Interviewer: The target is a DUF3630 family protein: MQIDFIEPWAAVGGEQASIEEELRRELSSDNALYGINLRALGRRVDCDDVLFETLSENVNFRLALVHLTWSGMAELRLWPSTKLFANTEEFVTQMLMDAQGYNS

The starting antibody Fv is: VH: EVQLQQSGVELVRAGSSVKMSCKASGYSLTDAGMNWVKQRPGQGLEWIGYNVPSYDFIAYNEKFKGKTTLTVDKSSSTAYMQLRSLTSEDSAVYFCARFDFMSPSSGDKYWGQGTTLTVSS VL: DIQMTQIPSSLSASLGDRVSISCRASQDIDFKVNWYQQKPDGTIKLLIYFTDHLQSGVPSRFSGSGSGTDYSLTISNLEQEDIATYFCQQYNSLPRTFGGGTKLEIK

Where do they meet?

Designer: Around the target's Val45–Asp48 loop, with His67, Trp70, Trp79 and Tyr102 also involved. Binder residues carry H: or L: for heavy or light chain, target residues have no prefix, and numbering is sequential along each chain. Both structures and binding outcomes are computed, not measured.

Interviewer: Does H:F99R with L:F50Y impair binding?

Designer: No, predicted binding improves, making this design the incumbent. H:Phe99 lay against Asp46; the arginine touches Cys47 and forms a salt bridge with Asp48, despite nearby Arg43. L:Tyr50 keeps the ring's packing and adds hydrogen bonds to Ser81 and the His67 backbone. Either substitution could be responsible.

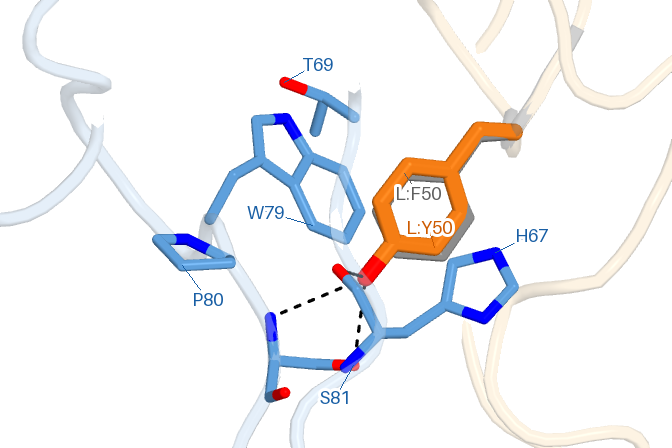
L:F50Y, old side chain gray and new orange, with target His67, Thr69, Trp79 and Ser81 in blue. Throughout, dashed lines are the polar contacts of just the one model drawn; the text counts only contacts that most of the models share.

Interviewer: Does H:F57I with H:S106D leave binding unchanged?

Designer: No, predicted binding drops sharply. H:Phe57 covers Glu7, Pro8, Val45 and Tyr102, while isoleucine reaches only Glu7. H:Asp106 gains hydrogen bonds but puts negative charge beside Asp48, which may add to the cost.

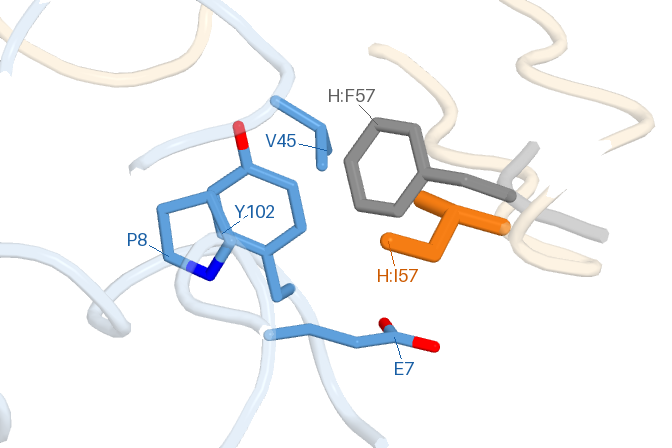
H:F57I with Glu7, Pro8, Val45 and Tyr102.

Interviewer: How does H:F57N with L:H53L stack up against the incumbent?

Designer: Behind it in predicted binding. Asparagine hydrogen-bonds to Glu7 but gives up Pro8 and Tyr102. Leucine preserves L:His53's packing against Thr69 and Trp79, but cannot make its hydrogen bond to Glu75.

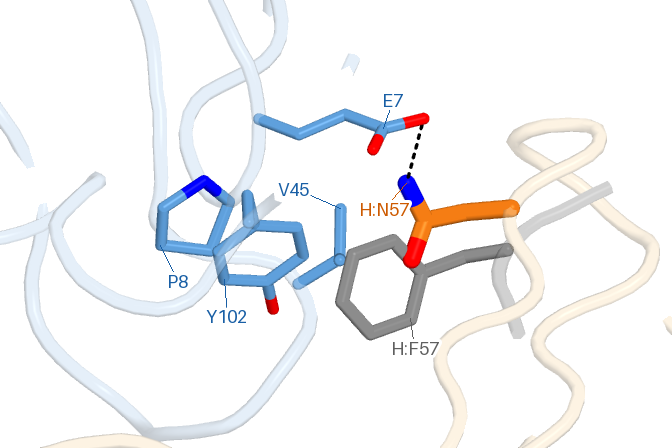
H:F57N with Glu7, Pro8, Val45 and Tyr102.

Interviewer: After H:P104L and L:R96L, does the binder hold on more or less avidly?

Designer: Far less avidly, as modelled. H:Pro104 rested on Trp70, whereas leucine moves to Arg43 and Val45. Its neighbours change partners too, suggesting a rearranged loop. L:Leu96 loses the arginine's hydrogen bond to the Asp46 backbone.

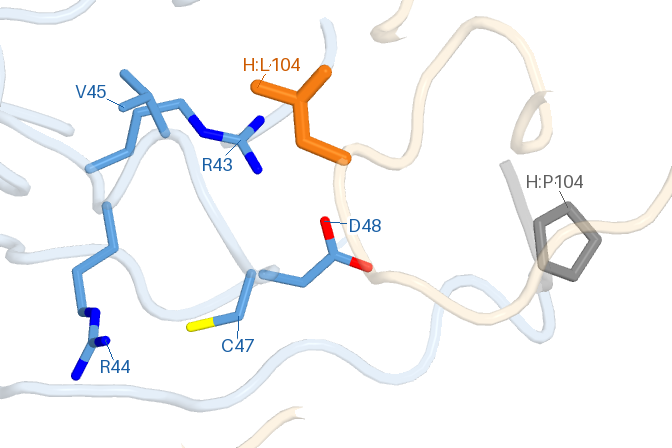
H:P104L with Arg43, Val45 and Asp48, the old binder overlaid on the new pose.

Interviewer: How would H:F57P with L:S93G change engagement?

Designer: It is predicted to weaken greatly. Proline retains Glu7 and Tyr102 but loses Pro8 and Val45. Neither residue at L:93 makes lasting contact, though both substitutions could alter backbone flexibility.

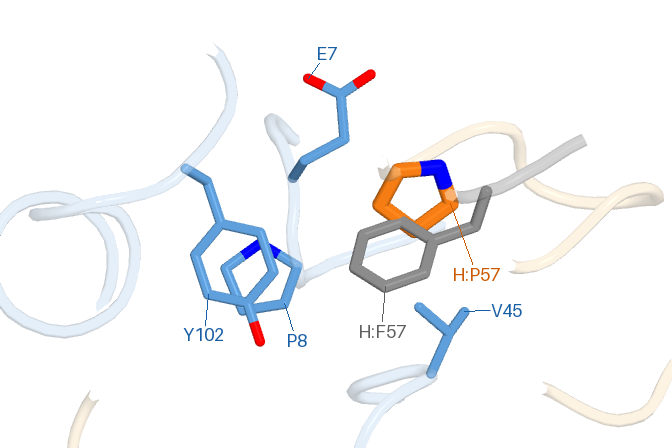
H:F57P with Glu7, Pro8, Val45 and Tyr102.

Interviewer: Would I regret ordering H:F101T with L:Y50K?

Designer: Probably; predicted binding is much worse. Lysine gains a salt bridge with Asp48 but abandons Trp79 and Ser81, which seem better served by tyrosine's ring and hydroxyl. Threonine loses H:Phe101's glancing contact with Arg43 and Val45.

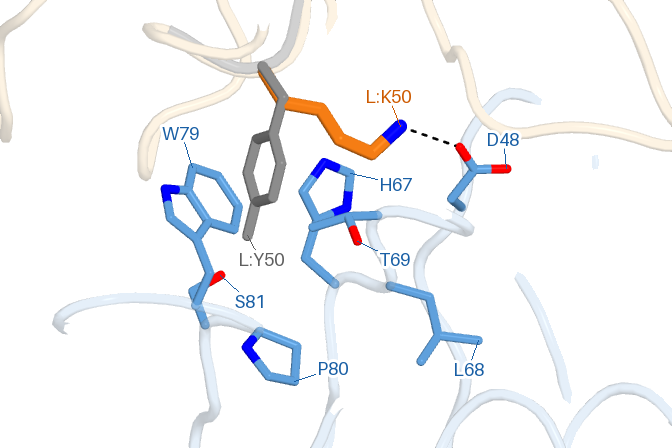
L:Y50K with Asp48, His67, Trp79 and Ser81.

Interviewer: Does H:Y55N with L:R96Y impair binding?

Designer: Yes, severely, in the prediction. Asparagine keeps Val45 but loses H:Tyr55's packing against Ala10 and Arg43 and its hydrogen bond to Glu15. L:Tyr96 still bonds to the Asp46 backbone, while H:Arg99 loses its salt bridge.

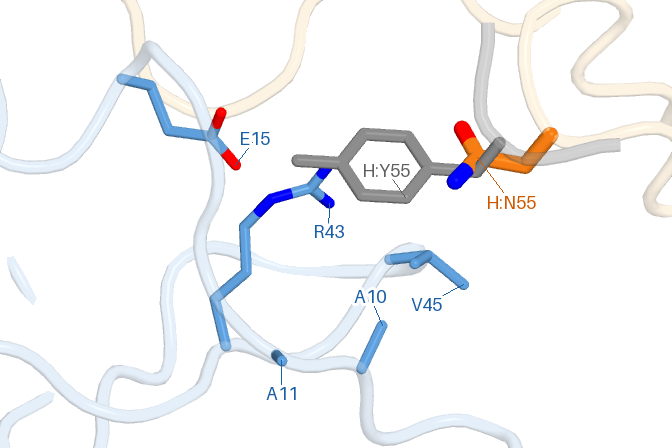
H:Y55N with Ala10, Glu15, Arg43 and Val45.

Interviewer: Does L:L94F with L:R96K leave binding unchanged?

Designer: No, predicted binding rises, and this becomes the incumbent. Leucine touched only Tyr102; the broader phenylalanine also covers Gly101. Lysine drops the bond to Asp46, so that bond appears dispensable. The added packing may explain the gain, but neither substitution is tested alone.

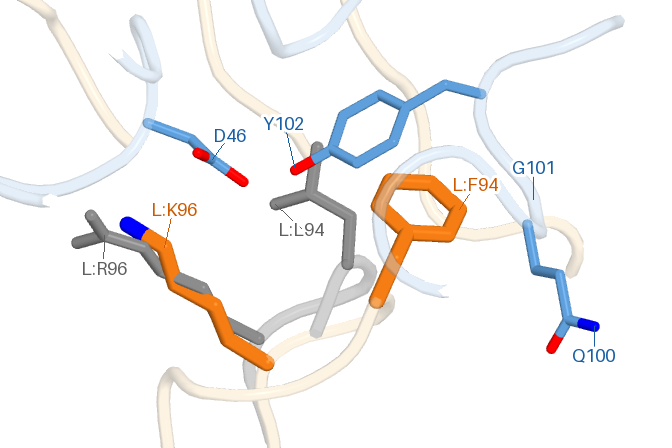
L:L94F and L:R96K with Asp46, Gly101 and Tyr102.

Interviewer: How does H:Y55V with H:F101L compare with the incumbent?

Designer: Far behind in predicted binding. Valine merely grazes Val45, where tyrosine spanned Ala10, Arg43 and Val45 and bonded to Glu15. H:Leu101 adds a backbone hydrogen bond to Arg43, apparently too little compensation.

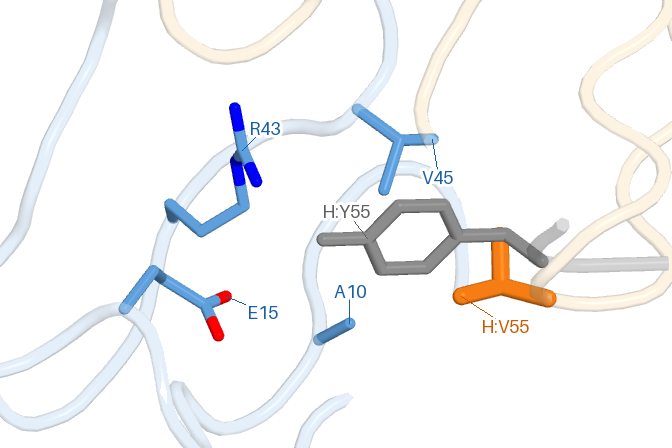
H:Y55V with Ala10, Glu15, Arg43 and Val45.

Interviewer: After L:P95S, is binding more or less avid?

Designer: More avid, the prediction suggests, so it joins the incumbent. Neither residue makes steady target contact, leaving no direct explanation. Elsewhere, H:Ile58 and H:Lys65 gain hydrogen bonds to Tyr102, while H:Arg99 and L:Tyr50 lose bonds to the target backbone. Removing proline may let the chains settle differently.

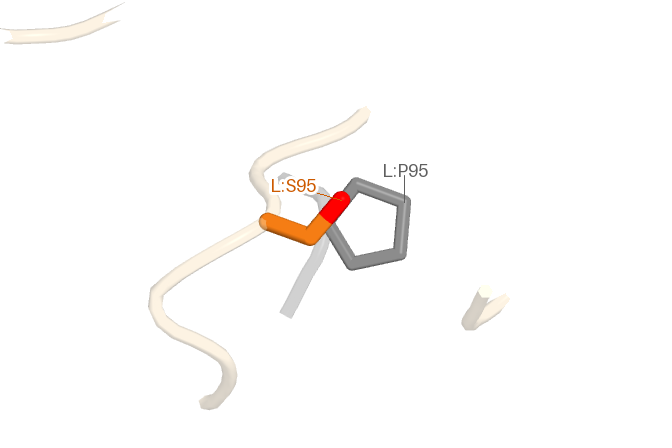
L:P95S, with no target residue near enough to draw.

Interviewer: How would H:Y50I change engagement?

Designer: Predicted engagement stays about level, and the incumbent stands. Tyrosine bonded to the Val45 backbone and leaned on Asp46; isoleucine does neither. H:Phe101 now packs against both, perhaps compensating.

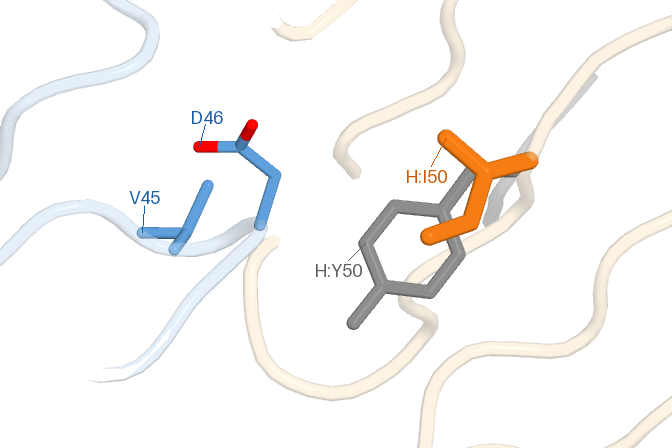
H:Y50I with Val45 and Asp46.

Interviewer: Is H:M102R something I'd regret ordering?

Designer: Not really; expected binding is about the same, though it isn't carried forward. Arginine keeps Trp70 and turns methionine's contact with Glu15 into a salt bridge. The cost of pulling water from those charges may cancel their attraction.

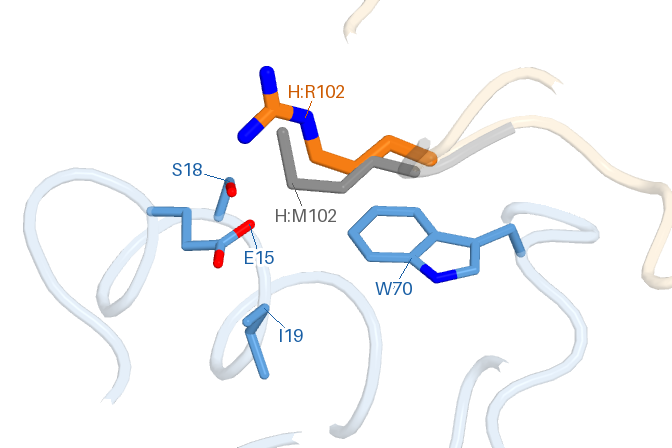
H:M102R with Glu15 and Trp70.

Interviewer: Does L:Y91L impair binding?

Designer: Yes, predicted binding suffers greatly. Tyrosine sits against Cys47 and His67 and hydrogen-bonds to the latter; leucine only brushes Cys47. Heavy-chain bonds to Tyr102 also vanish. As a lone substitution, this points to L:Tyr91 as an anchor.

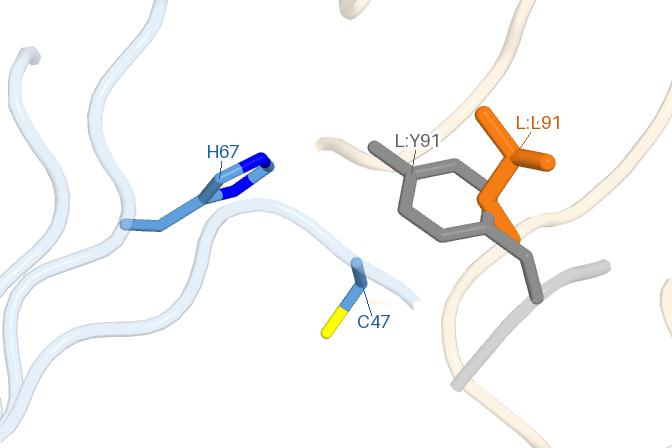
L:Y91L with Cys47 and His67.

Interviewer: Does pairing L:D30E with L:Y91L leave the incumbent's binding unchanged?

Designer: No, computed binding falls steeply. L:Asp30 only skimmed Ser81, and the longer glutamate reaches Lys83 for a salt bridge. That apparently cannot replace the tyrosine's hold on Cys47 and His67.

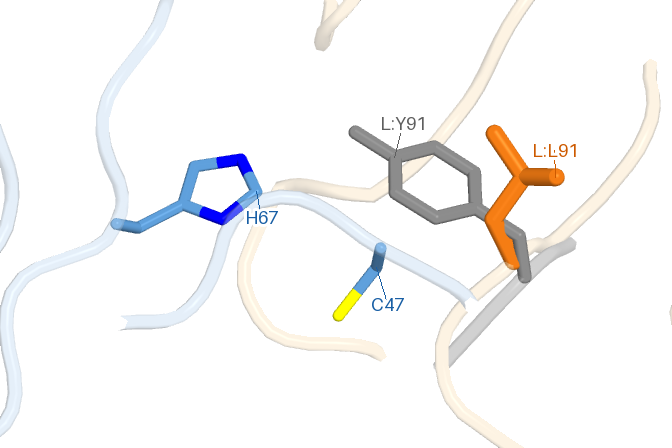
L:Y91L in the paired design, with Cys47 and His67.

Interviewer: How does L:F31G with L:Y50F stack up?

Designer: Far behind the incumbent, as predicted. Glycine removes the ring that lay on Leu78 and Trp79. L:Phe50 keeps its packing but lacks the hydroxyl and loses the bonds to Ser81. Both losses plausibly matter.

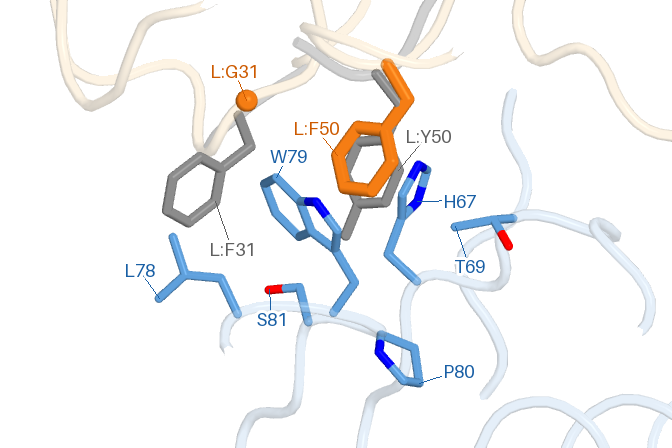
L:F31G and L:Y50F with His67, Leu78, Trp79 and Ser81.

Interviewer: After L:S93Y and L:F94P, is binding more or less avid?

Designer: Less avid, by the prediction. L:Tyr93 loses serine's faint contacts with Arg44 and Asp46. L:Pro94 keeps Gly101 and Tyr102 and adds Gln100, so local contacts explain little. The loss of H:Ile58's and H:Lys65's bonds to Tyr102 may matter more.

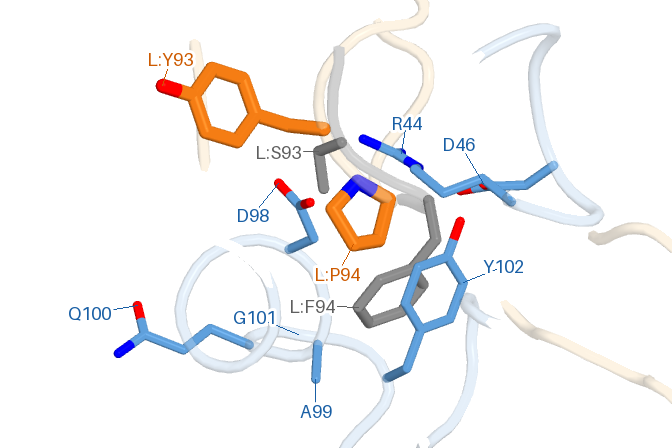
L:S93Y and L:F94P with Arg44, Asp46, Gln100, Gly101 and Tyr102.

Interviewer: How would H:F57D with L:D52V change engagement?

Designer: Modelled engagement weakens. H:Asp57 keeps Val45 and bonds to Tyr102, but loses Pro8 and sits near Glu7, where repulsion is likely. L:Val52 still touches Trp79, without the former hydrogen bond.

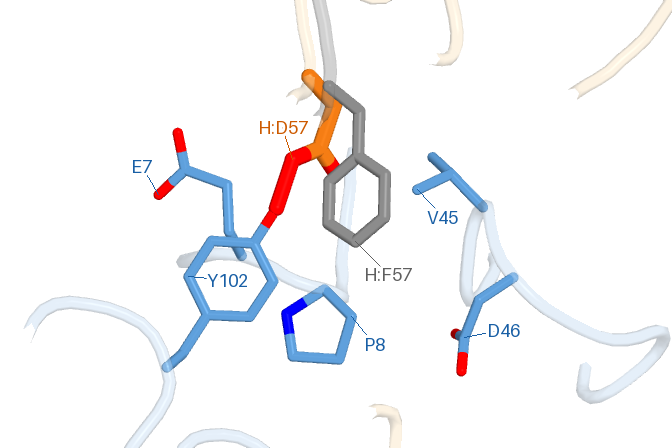
H:F57D with Glu7, Pro8, Val45 and Tyr102.

Interviewer: Which design comes out best?

Designer: The one carrying H:F99R, L:F50Y, L:L94F, L:P95S and L:R96K, predicted to bind far better than the start: VH: EVQLQQSGVELVRAGSSVKMSCKASGYSLTDAGMNWVKQRPGQGLEWIGYNVPSYDFIAYNEKFKGKTTLTVDKSSSTAYMQLRSLTSEDSAVYFCARRDFMSPSSGDKYWGQGTTLTVSS VL: DIQMTQIPSSLSASLGDRVSISCRASQDIDFKVNWYQQKPDGTIKLLIYYTDHLQSGVPSRFSGSGSGTDYSLTISNLEQEDIATYFCQQYNSFSKTFGGGTKLEIK

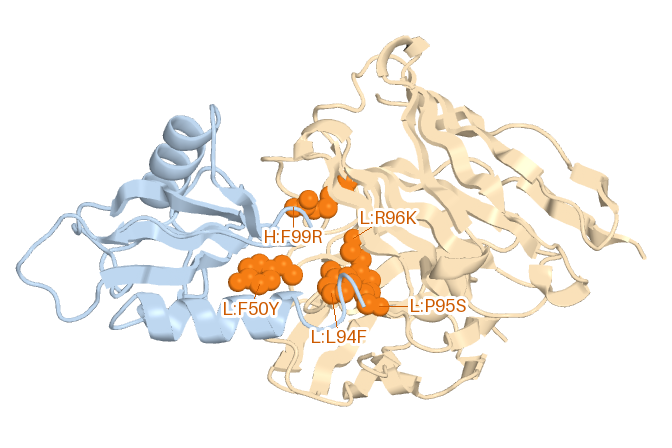
The final complex, target pale blue and binder pale orange, with substituted side chains as orange spheres.

Interviewer: So what does this target want from a binder?

Designer: The predictions favor aromatic rings across the site, with hydroxyls where a hydrogen-bond partner is within reach. The clearest case is L:Tyr91 at Cys47 and His67. Paired substitutions also support H:Tyr55 at Glu15 and Val45, H:Phe57 over Pro8, L:Tyr50 at Trp79 and Ser81, L:Phe31 on Leu78 and Trp79, and L:Phe94 at Gly101 and Tyr102. They also favor a positive H:Arg99 facing Asp48, again from a paired design, while serine at L:95 helps by itself, probably indirectly.

H:50 tolerates isoleucine and H:102 arginine, without predicted gain. Avoid trading the anchoring rings for smaller side chains, and be wary of acidic residues beside Glu7 or Asp48. A new salt bridge is not enough on its own: designs that gain one while losing an anchoring ring are still predicted to bind worse.